# Designing a minibinder for an Erysipelotrichales PRD domain-containing protein

The target was a PRD domain-containing protein from Erysipelotrichales.

Target sequence: FITLHIHSAISVNKVGQSMEVMRVIREFFKKLQADLNIRIDANSLSYIRLMNHIKFLLLRLNNNEELQMDITEFTKEKFPFAYEQARVLCEQLSHVLRKDLPDSELGYLALHMERILSSTSIS

Starting binder sequence: QNKLSDAQLQALMFVIWFLEQMGKVDDKEIEKAIQEDAKEEGASKKLVKQLKKIVKLLKKIKKGKNSKKYQRQLLDIMYEIADDEQQ

The predicted pose of the binder on its target:
Amino acid sequence: FITLHIHSAISVNKVGQSMEVMRVIREFFKKLQADLNIRIDANSLSYIRLMNHIKFLLLRLNNNEELQMDITEFTKEKFPFAYEQARVLCEQLSHVLRKDLPDSELGYLALHMERILSSTSIS
Amino acid sequence: QNKLSDAQLQALMFVIWFLEQMGKVDDKEIEKAIQEDAKEEGASKKLVKQLKKIVKLLKKIKKGKNSKKYQRQLLDIMYEIADDEQQ
């Protein structure tokens, strides 16, 4: 539902290749909302930041670049539920991209997931 | 089971945003993002000091010299923020 035009600072040229990725993300959050009985606002700043992060992730994969610092163990230890949700999303992204995501990507996605989950008031 | 404040979590989000953007955006954009986040979240004095240390470490990591040393120090601060029981 979020268009890539709103939040691209550096890349418009990969929009067509990322449309299937956007579908996967949208379906992931639709299922997560149903599973947890929560609402996640796709217009929220935290969601927009995740989508922007995904764009940079795709750029890194295209350029065979990796994140220099791995925070995956930190996020697994401190935010285990968000880490598990990020792990599931990583598997779905890896499947549609037909590429293994470097291990370091999981930690960043987990922190983004924690920010989204922490910003959704369930009560 | 952690109850991080919005400001604490935003500080952690700033770290990963900076690490992702190294060499791709102007340093002024990076400092502007810090100022805007700190203003809106009402960071405690302790967190403000931690953010200043984070910014110094991130700039050193960006330069690339001894980056593993500075990454370890940065991770230590991230653990401090995540374990801070004050608010």
């Amino acid at each position: 539902f979020i268009t890539l035009h709103i939040h691209s600072a550096i890349s418009v040229n990969k929009v067509g290749q990322s449309m299937e990725v956007m579908r996967v993300i949208r379906e992931f959050f639709k299922k997560l909302q149903a599973d947890l009985n929560i609402r996640i606002d796709a217009n929220s700043l935290s969601y927009i930041r995740l989508m922007n992060h995904i764009k940079f992730l795709l750029l890194r994969l295209n350029n065979n670049e990796e994140l220099q610092m791995d925070i995956t163990e930190f996020t697994k230890e401190k935010f285990p539920f968000a880490y598990e949700q990020a792990r599931v999303l990583c598997e779905q992204l890896s499947h549609v991209l037909r590429k293994d995501l470097p291990d370091s990507e999981l930690g960043y996605l987990a922190l983004h997931m924690e920010r989204i989950l922490s910003s959704t008031s369930i009560s | 089971q952690n109850k991080l404040s919005d400001a604490q979590l935003q500080a952690l989000m700033f770290v990963i945003w900076f690490l992702e953007q190294m060499g791709k955006v102007d340093d002024k954009e990076i400092e502007k993002a810090i100022q805007e986040d700190a203003k809106e979240e009402g960071a405690s004095k302790k967190l403000v000091k931690q953010l200043k240390k984070i910014v110094k470490l991130l700039k050193k990591i960006k330069k690339g010299k001894n980056s593993k040393k500075y990454q370890r120090q940065l991770l230590d601060i991230m653990y401090e923020i995540a374990d801070d029981e004050q608010q």

All structures and binding outcomes here are predictions from modeled interfaces, not measurements.

## Polar contacts of helices 1 and 4

In round 1, the binder with E20I and Q21A was predicted to fall far short of the parent sequence, the best design so far. On binder helix 1, E20 had hydrogen-bonded to target H53, formed a salt bridge with R60 and, like Q21, rested against target F56. Isoleucine can make neither polar bond, and alanine has little reach. The variant could not be placed reliably on the target.

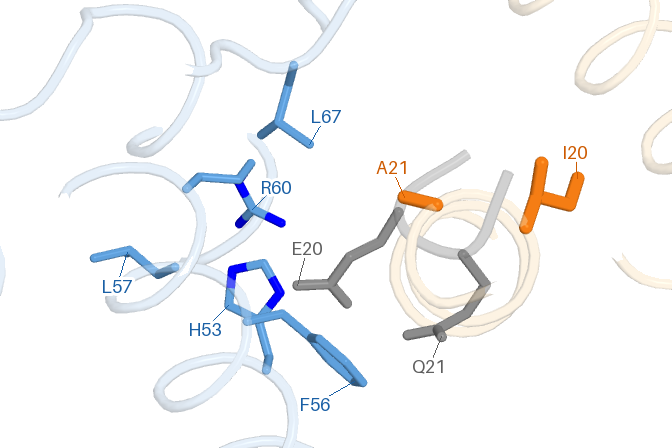
E20I and Q21A overlaid on the parent's pose near target H53, F56 and R60, with old side chains gray, new ones orange and target residues blue. The close-ups each come from a single predicted structure, whose polar contacts are dashed; the description keeps to bonds found in a majority of the models.

With E20Q, K24Y and Y79M in round 2, the modeled complex seemed far more loosely bound. Glutamine kept the shape of binder E20 but not its charge, while methionine lacked the hydroxyl that had linked Y79, on helix 4, to target E77. Binder K24 had made no lasting contact. No dependable pose emerged, and either polar loss could have contributed.

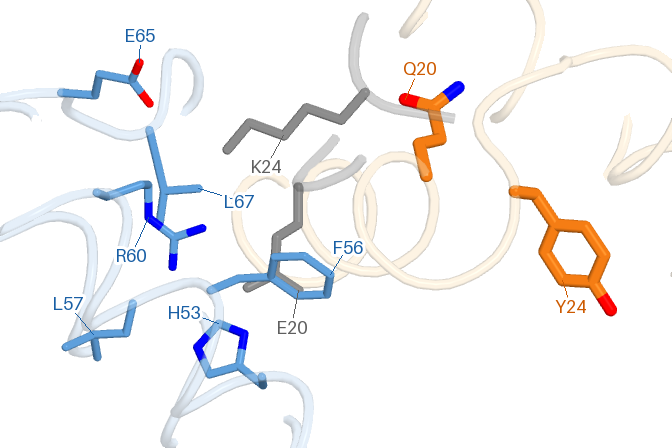
E20Q and K24Y overlaid on the parent's pose near target H53, F56, R60 and E65.

In round 3, the predicted effect of Q10W, Q71L and D83Y was strongly negative. Binder Q10 had hydrogen-bonded to target R49, Q71 had leaned on target M69, and D83 had paired with target K78. Greasier side chains probably suited the charged partners poorly, but the pose was too uncertain to tell.

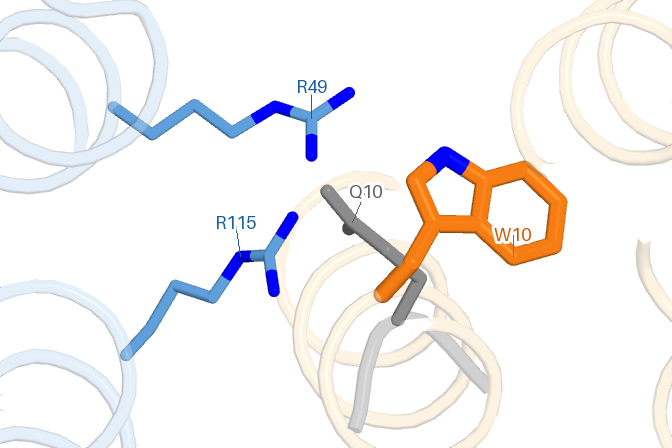
Q10W beside target R49 and R115.

In round 4's variant, E20I with Q71Y, the binder's predicted hold was much weaker, again without a trustworthy pose. Sharing E20I with round 1 pointed to the lost bonds with target H53 and R60, although a bulky tyrosine beside target M69 may also have hurt.

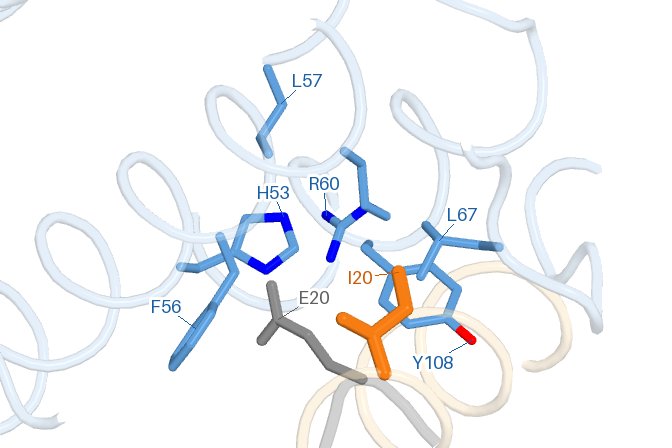
E20I overlaid on the parent's pose among target H53, F56, R60 and Y108.

## The binder's N-terminus and the target's hydrophobic surface

The round 5 binder, with N2W, D37S and L74K, was predicted to underperform the parent sequence badly. Binder N2 had only grazed target K78 and F79, and D37 had no regular partner, but L74 had lain against target M69. A charge at that nonpolar contact was a plausible culprit, though no reliable pose was available to check.

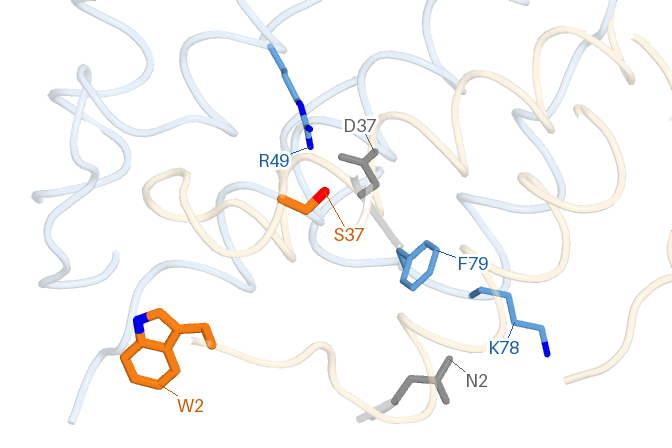
D37S and N2W overlaid on the parent's pose, with target R49, K78 and F79.

With I16S, M22I and Y79K in round 6, the complex seemed much looser in the model. The small serine still reached target Y108 but lost L111, while binder I22 settled against target Q68. Binder K79 kept target F74 and formed a salt bridge with E77, but gave up K78. The binder shifted, and its E20 and Q21 left target F56. A new charge pair apparently could not make up for the lost packing.

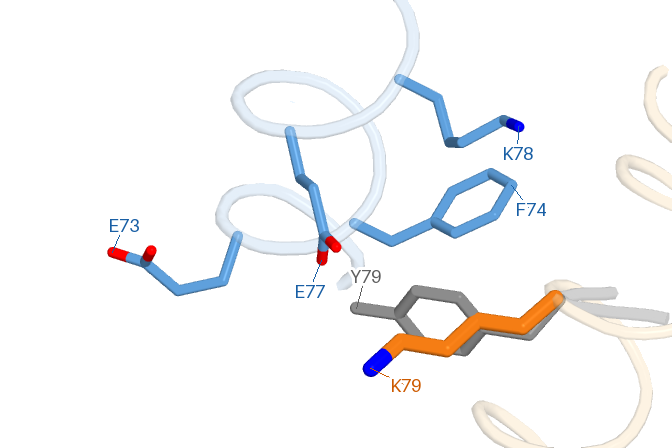
Y79K with target E73, F74, E77 and K78.

In round 7, the computed effect of L9M and D37L on binding was positive. On helix 1, the flexible methionine kept target R115 and exchanged E114 for F79, an aromatic partner well suited to it. Binder position 37 stayed off the interface, so any contribution was presumably indirect. The pose moved: binder I16 gained target H112, Q10 lost its bond to target R49, and E20 traded target F56 and R60 for Y108. Neither substitution could be credited alone, and both entered the parent sequence.

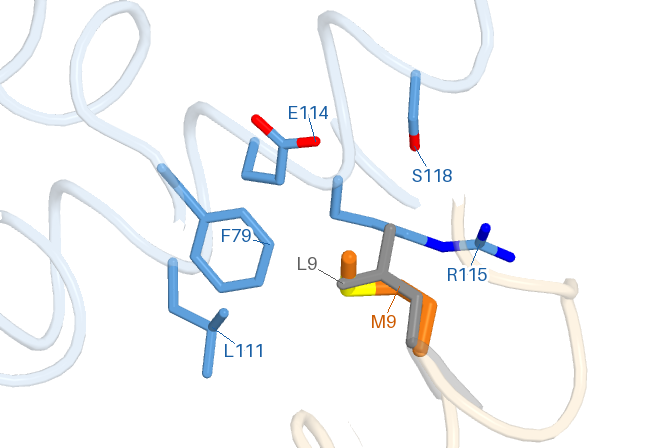
L9M among target F79, L111, E114 and R115.

## Around the target's Q68–I71 loop and H53

In round 8's M22H and I61L variant, the predicted hold was essentially unchanged. Both binder positions had only brushed target Q68. The histidine instead skimmed target R60, E66 and L67, and the leucine found no lasting partner. Little seemed at stake at this rim, and the parent sequence was kept.

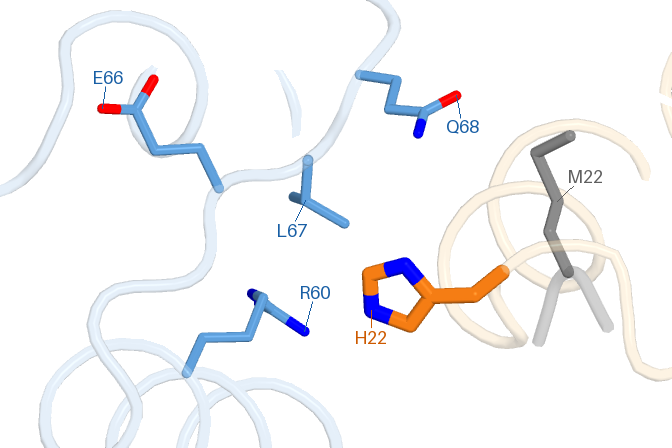
M22H near target R60, E66, L67 and Q68.

The round 9 binder, with L4A, L75K and D83L, was expected to bind far less well than the parent sequence. Shortening binder L4 removed its contact with target F79, and D83L removed the salt bridge to target K78. Binder K75 kept target M69 and hydrogen-bonded to the D70 backbone but lost F74, while binder M78 lost target I71. These scattered losses probably outweighed the new bond.

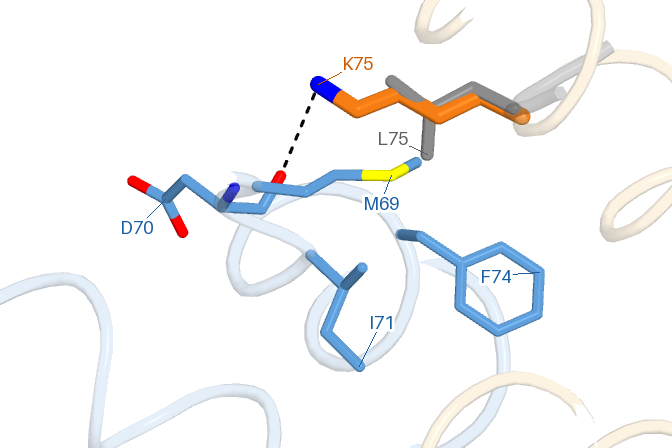
L75K beside target M69, D70, I71 and F74.

With E20A and V48L in round 10, the predicted complex seemed far less tightly bound and had no credible pose. Alanine could not replace binder E20's hydrogen bond to target H53 and was probably too short to reach Y108. Since binder V48 lay outside the interface, this was the clearest sign that E20 mattered, though an effect of V48L on the fold remained possible.

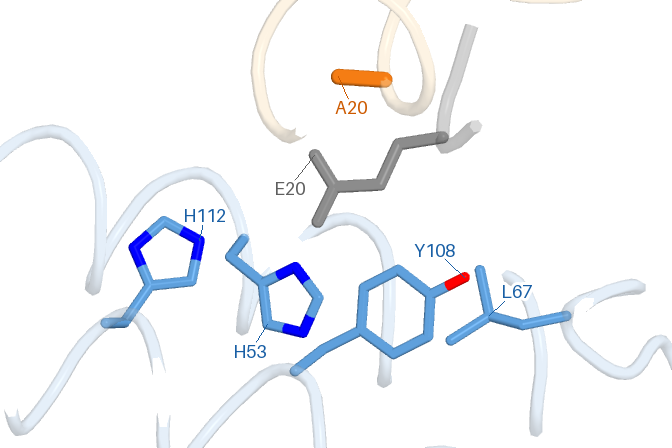
E20A overlaid on the parent's pose near target H53, L67, Y108 and H112.

In round 11, the predicted effect of E20H and Y79A was sharply negative, and the binder's placement was uncertain. Histidine is polar but lacks glutamate's negative charge and flexible reach toward target H53. Alanine also removed the binder ring that had spanned target F74, E77 and K78, so the blame could not be divided.

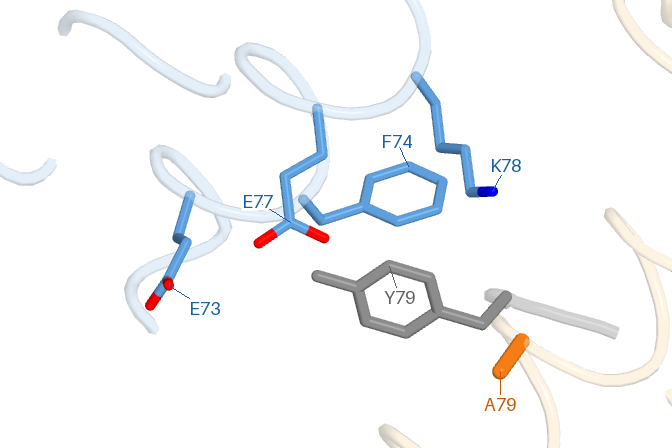
Y79A overlaid on the parent's pose beside target E73, F74, E77 and K78.

In round 12's N2H and Q71E variant, the modeled hold stayed about the same. Binder position 2 lost only a faint touch on target K78. Like the glutamine before it, binder E71 hydrogen-bonded to target Q68 and rested on M69, which may explain why the charge was tolerated. Neither substitution was kept.

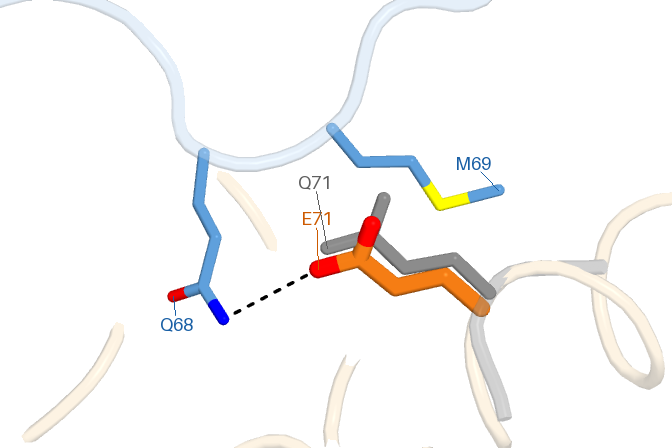
Q71E next to target Q68 and M69.

## The target's R49, R115 and F74

In round 13, the binder with M13L, W17D and M78F was predicted to outbind the parent sequence. Binder L13 kept target L111, H112 and R115 and added R49. Binder W17 had lacked a stable partner, whereas the aspartate formed a salt bridge with target R49. On helix 4, the broad F78 ring added target M69 to the existing I71 and F74 contacts.

Elsewhere, binder M9 reached target L111 and E20 regained target F56 and R60, although binder L12, I16 and L19 lost target F79, H112 and Y108, respectively. Charge pairing and fuller packing could both have helped, and the three substitutions joined the parent sequence together.

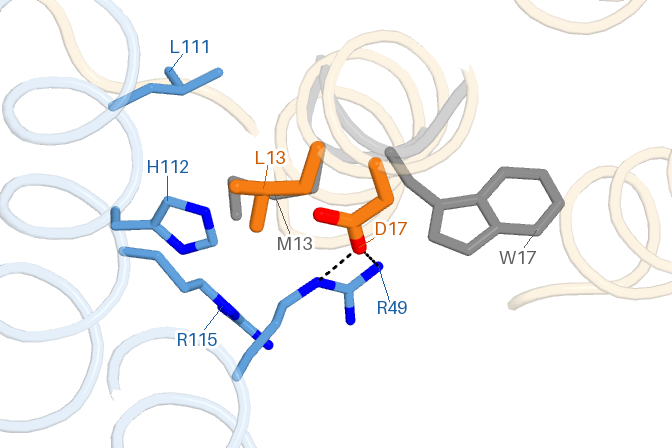
M13L and W17D with target R49, L111, H112 and R115.

With Q21N and L75F in round 14, the modeled complex seemed much more loosely bound. The shorter asparagine scarcely reached target F56. Binder F75 kept target M69 but exchanged F74 for I71, while binder L12 lost target F74, and binder Q71 and L74 lost target M69. A second ring near binder F78 may have crowded the patch.

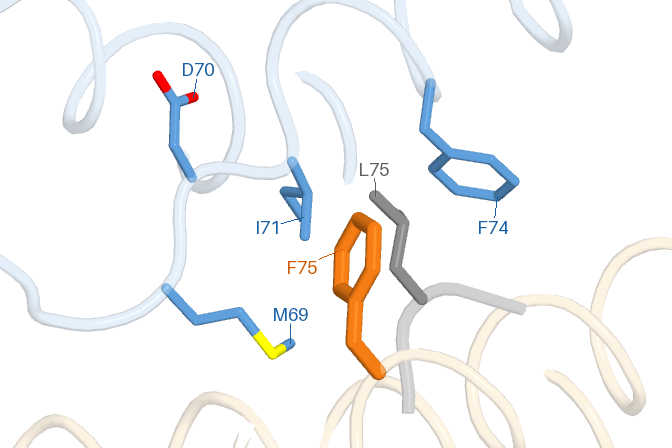
L75F among target M69, D70, I71 and F74.

In round 15, the predicted effect of Q10E and N66D was neutral. Binder Q10 had only grazed target R115, whereas the glutamate formed salt bridges with R49 and R115. Binder position 66 remained out of contact. The contacts did not explain the lack of gain, though binder D6 and D17 already paired with those arginines. The parent sequence stood.

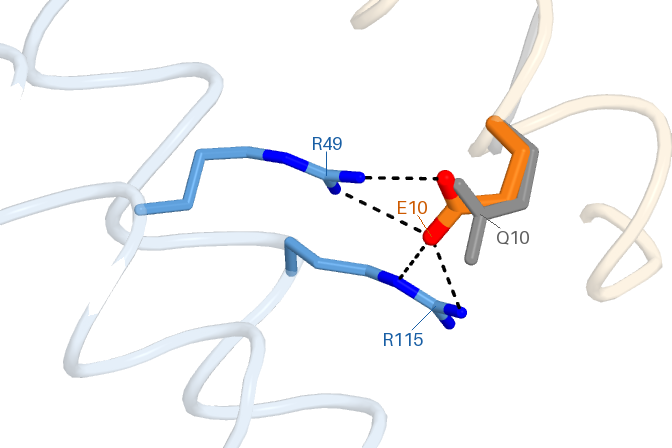
Q10E with target R49 and R115.

## The outer contacts at target K78 and R115

In round 16's Q21L, E36D and Y79D variant, the computed hold was far weaker. Binder L21 lost target F56, and position 36 touched the target neither before nor after. Binder D79 paired with target K78 but gave up the tyrosine's F74 packing and E77 hydrogen bond. The binder shifted, bringing its L58 and I61 onto target M69 while its M9 and L13 left target L111.

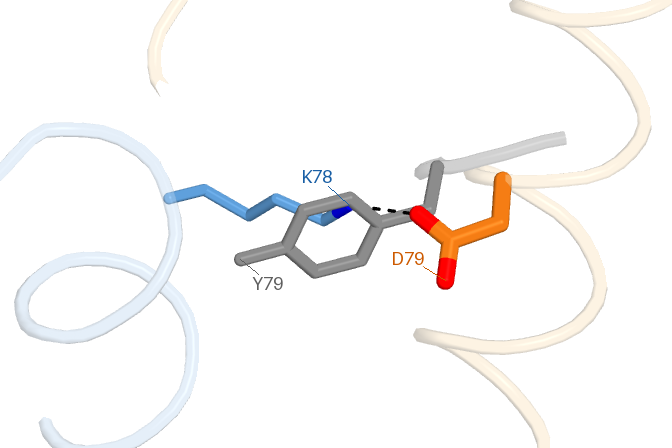
Y79D near target K78, with the parent binder overlaid on the new pose.

The round 17 binder, with D6W, L13N and Y79M, was predicted to trail the parent sequence by a wide margin and had no dependable pose. The substitutions removed the charge that paired with target R115, put a polar amide where leucine had met target L111, and dropped the hydroxyl bonded to target E77. Any of these could have been costly.

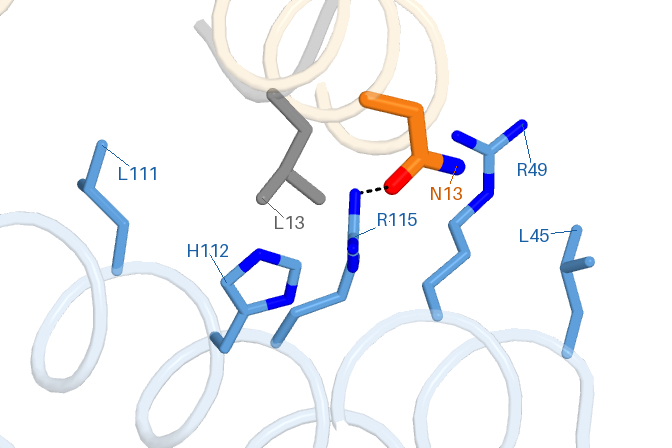
L13N among target L45, R49, L111, H112 and R115.

With D6K and L19I in round 18, the predicted complex seemed more loosely bound. Binder I19 kept the leucine's contact with target M69, but K6 lost the salt bridge and only skimmed target R115. Binder D17 also lost its pairing with target R49. Reversing the charge beside an arginine was the likelier cause.

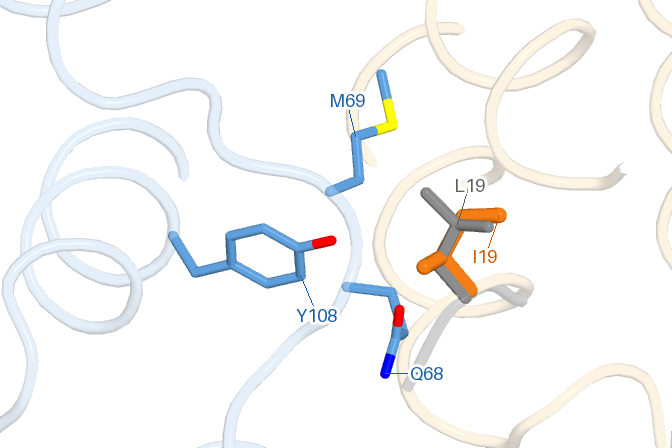
L19I near target Q68, M69 and Y108.

In round 19, the predicted effect of E36D and Y79D was strongly negative. Binder D79 again exchanged target F74 and E77 for a salt bridge with K78, and the pose shifted. Round 16's large drop therefore had not required Q21L. With binder position 36 off the interface, losing the tyrosine was the probable reason.

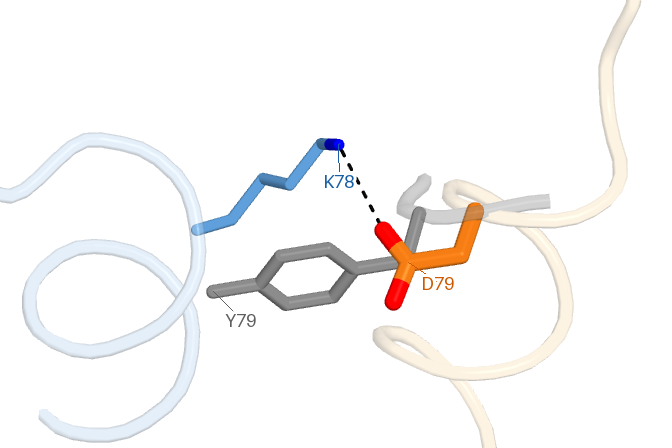
Y79D beside target K78, with the parent binder overlaid on the new pose.

## What the target wants from a binder

The best design came from round 13 and carried L9M, M13L, W17D, D37L and M78F. It was predicted to bind better than the start, with a confidently modeled interface.

Final binder sequence: QNKLSDAQMQALLFVIDFLEQMGKVDDKEIEKAIQELAKEEGASKKLVKQLKKIVKLLKKIKKGKNSKKYQRQLLDIFYEIADDEQQ

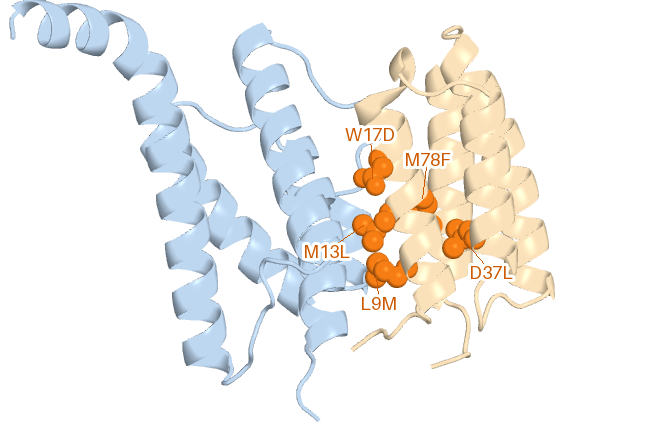
The final complex, with the target pale blue, the binder pale orange and the side chains changed from the start as orange spheres.

The predictions favor two hydrophobic patches. On binder helix 1, M9, L12, L13 and I16 covered target L111 and its surroundings. On helix 4, L74, L75 and F78 covered the surface formed by target M69, I71 and F74, with leucine at 75 and room for a ring at 78.

Around these patches, the predictions favor acids at binder positions 6, 17 and 83, facing target R115, R49 and K78, and a glutamine at 21 against target F56. They especially favor glutamate at 20, for target H53 and R60, and tyrosine at 79, for target F74, E77 and K78. Every variant replacing either was predicted to bind far worse, although each carried other substitutions too.

The predictions argue against small polar or charged side chains in the hydrophobic patches, a positive charge facing target R115, and trading good packing for a new salt bridge.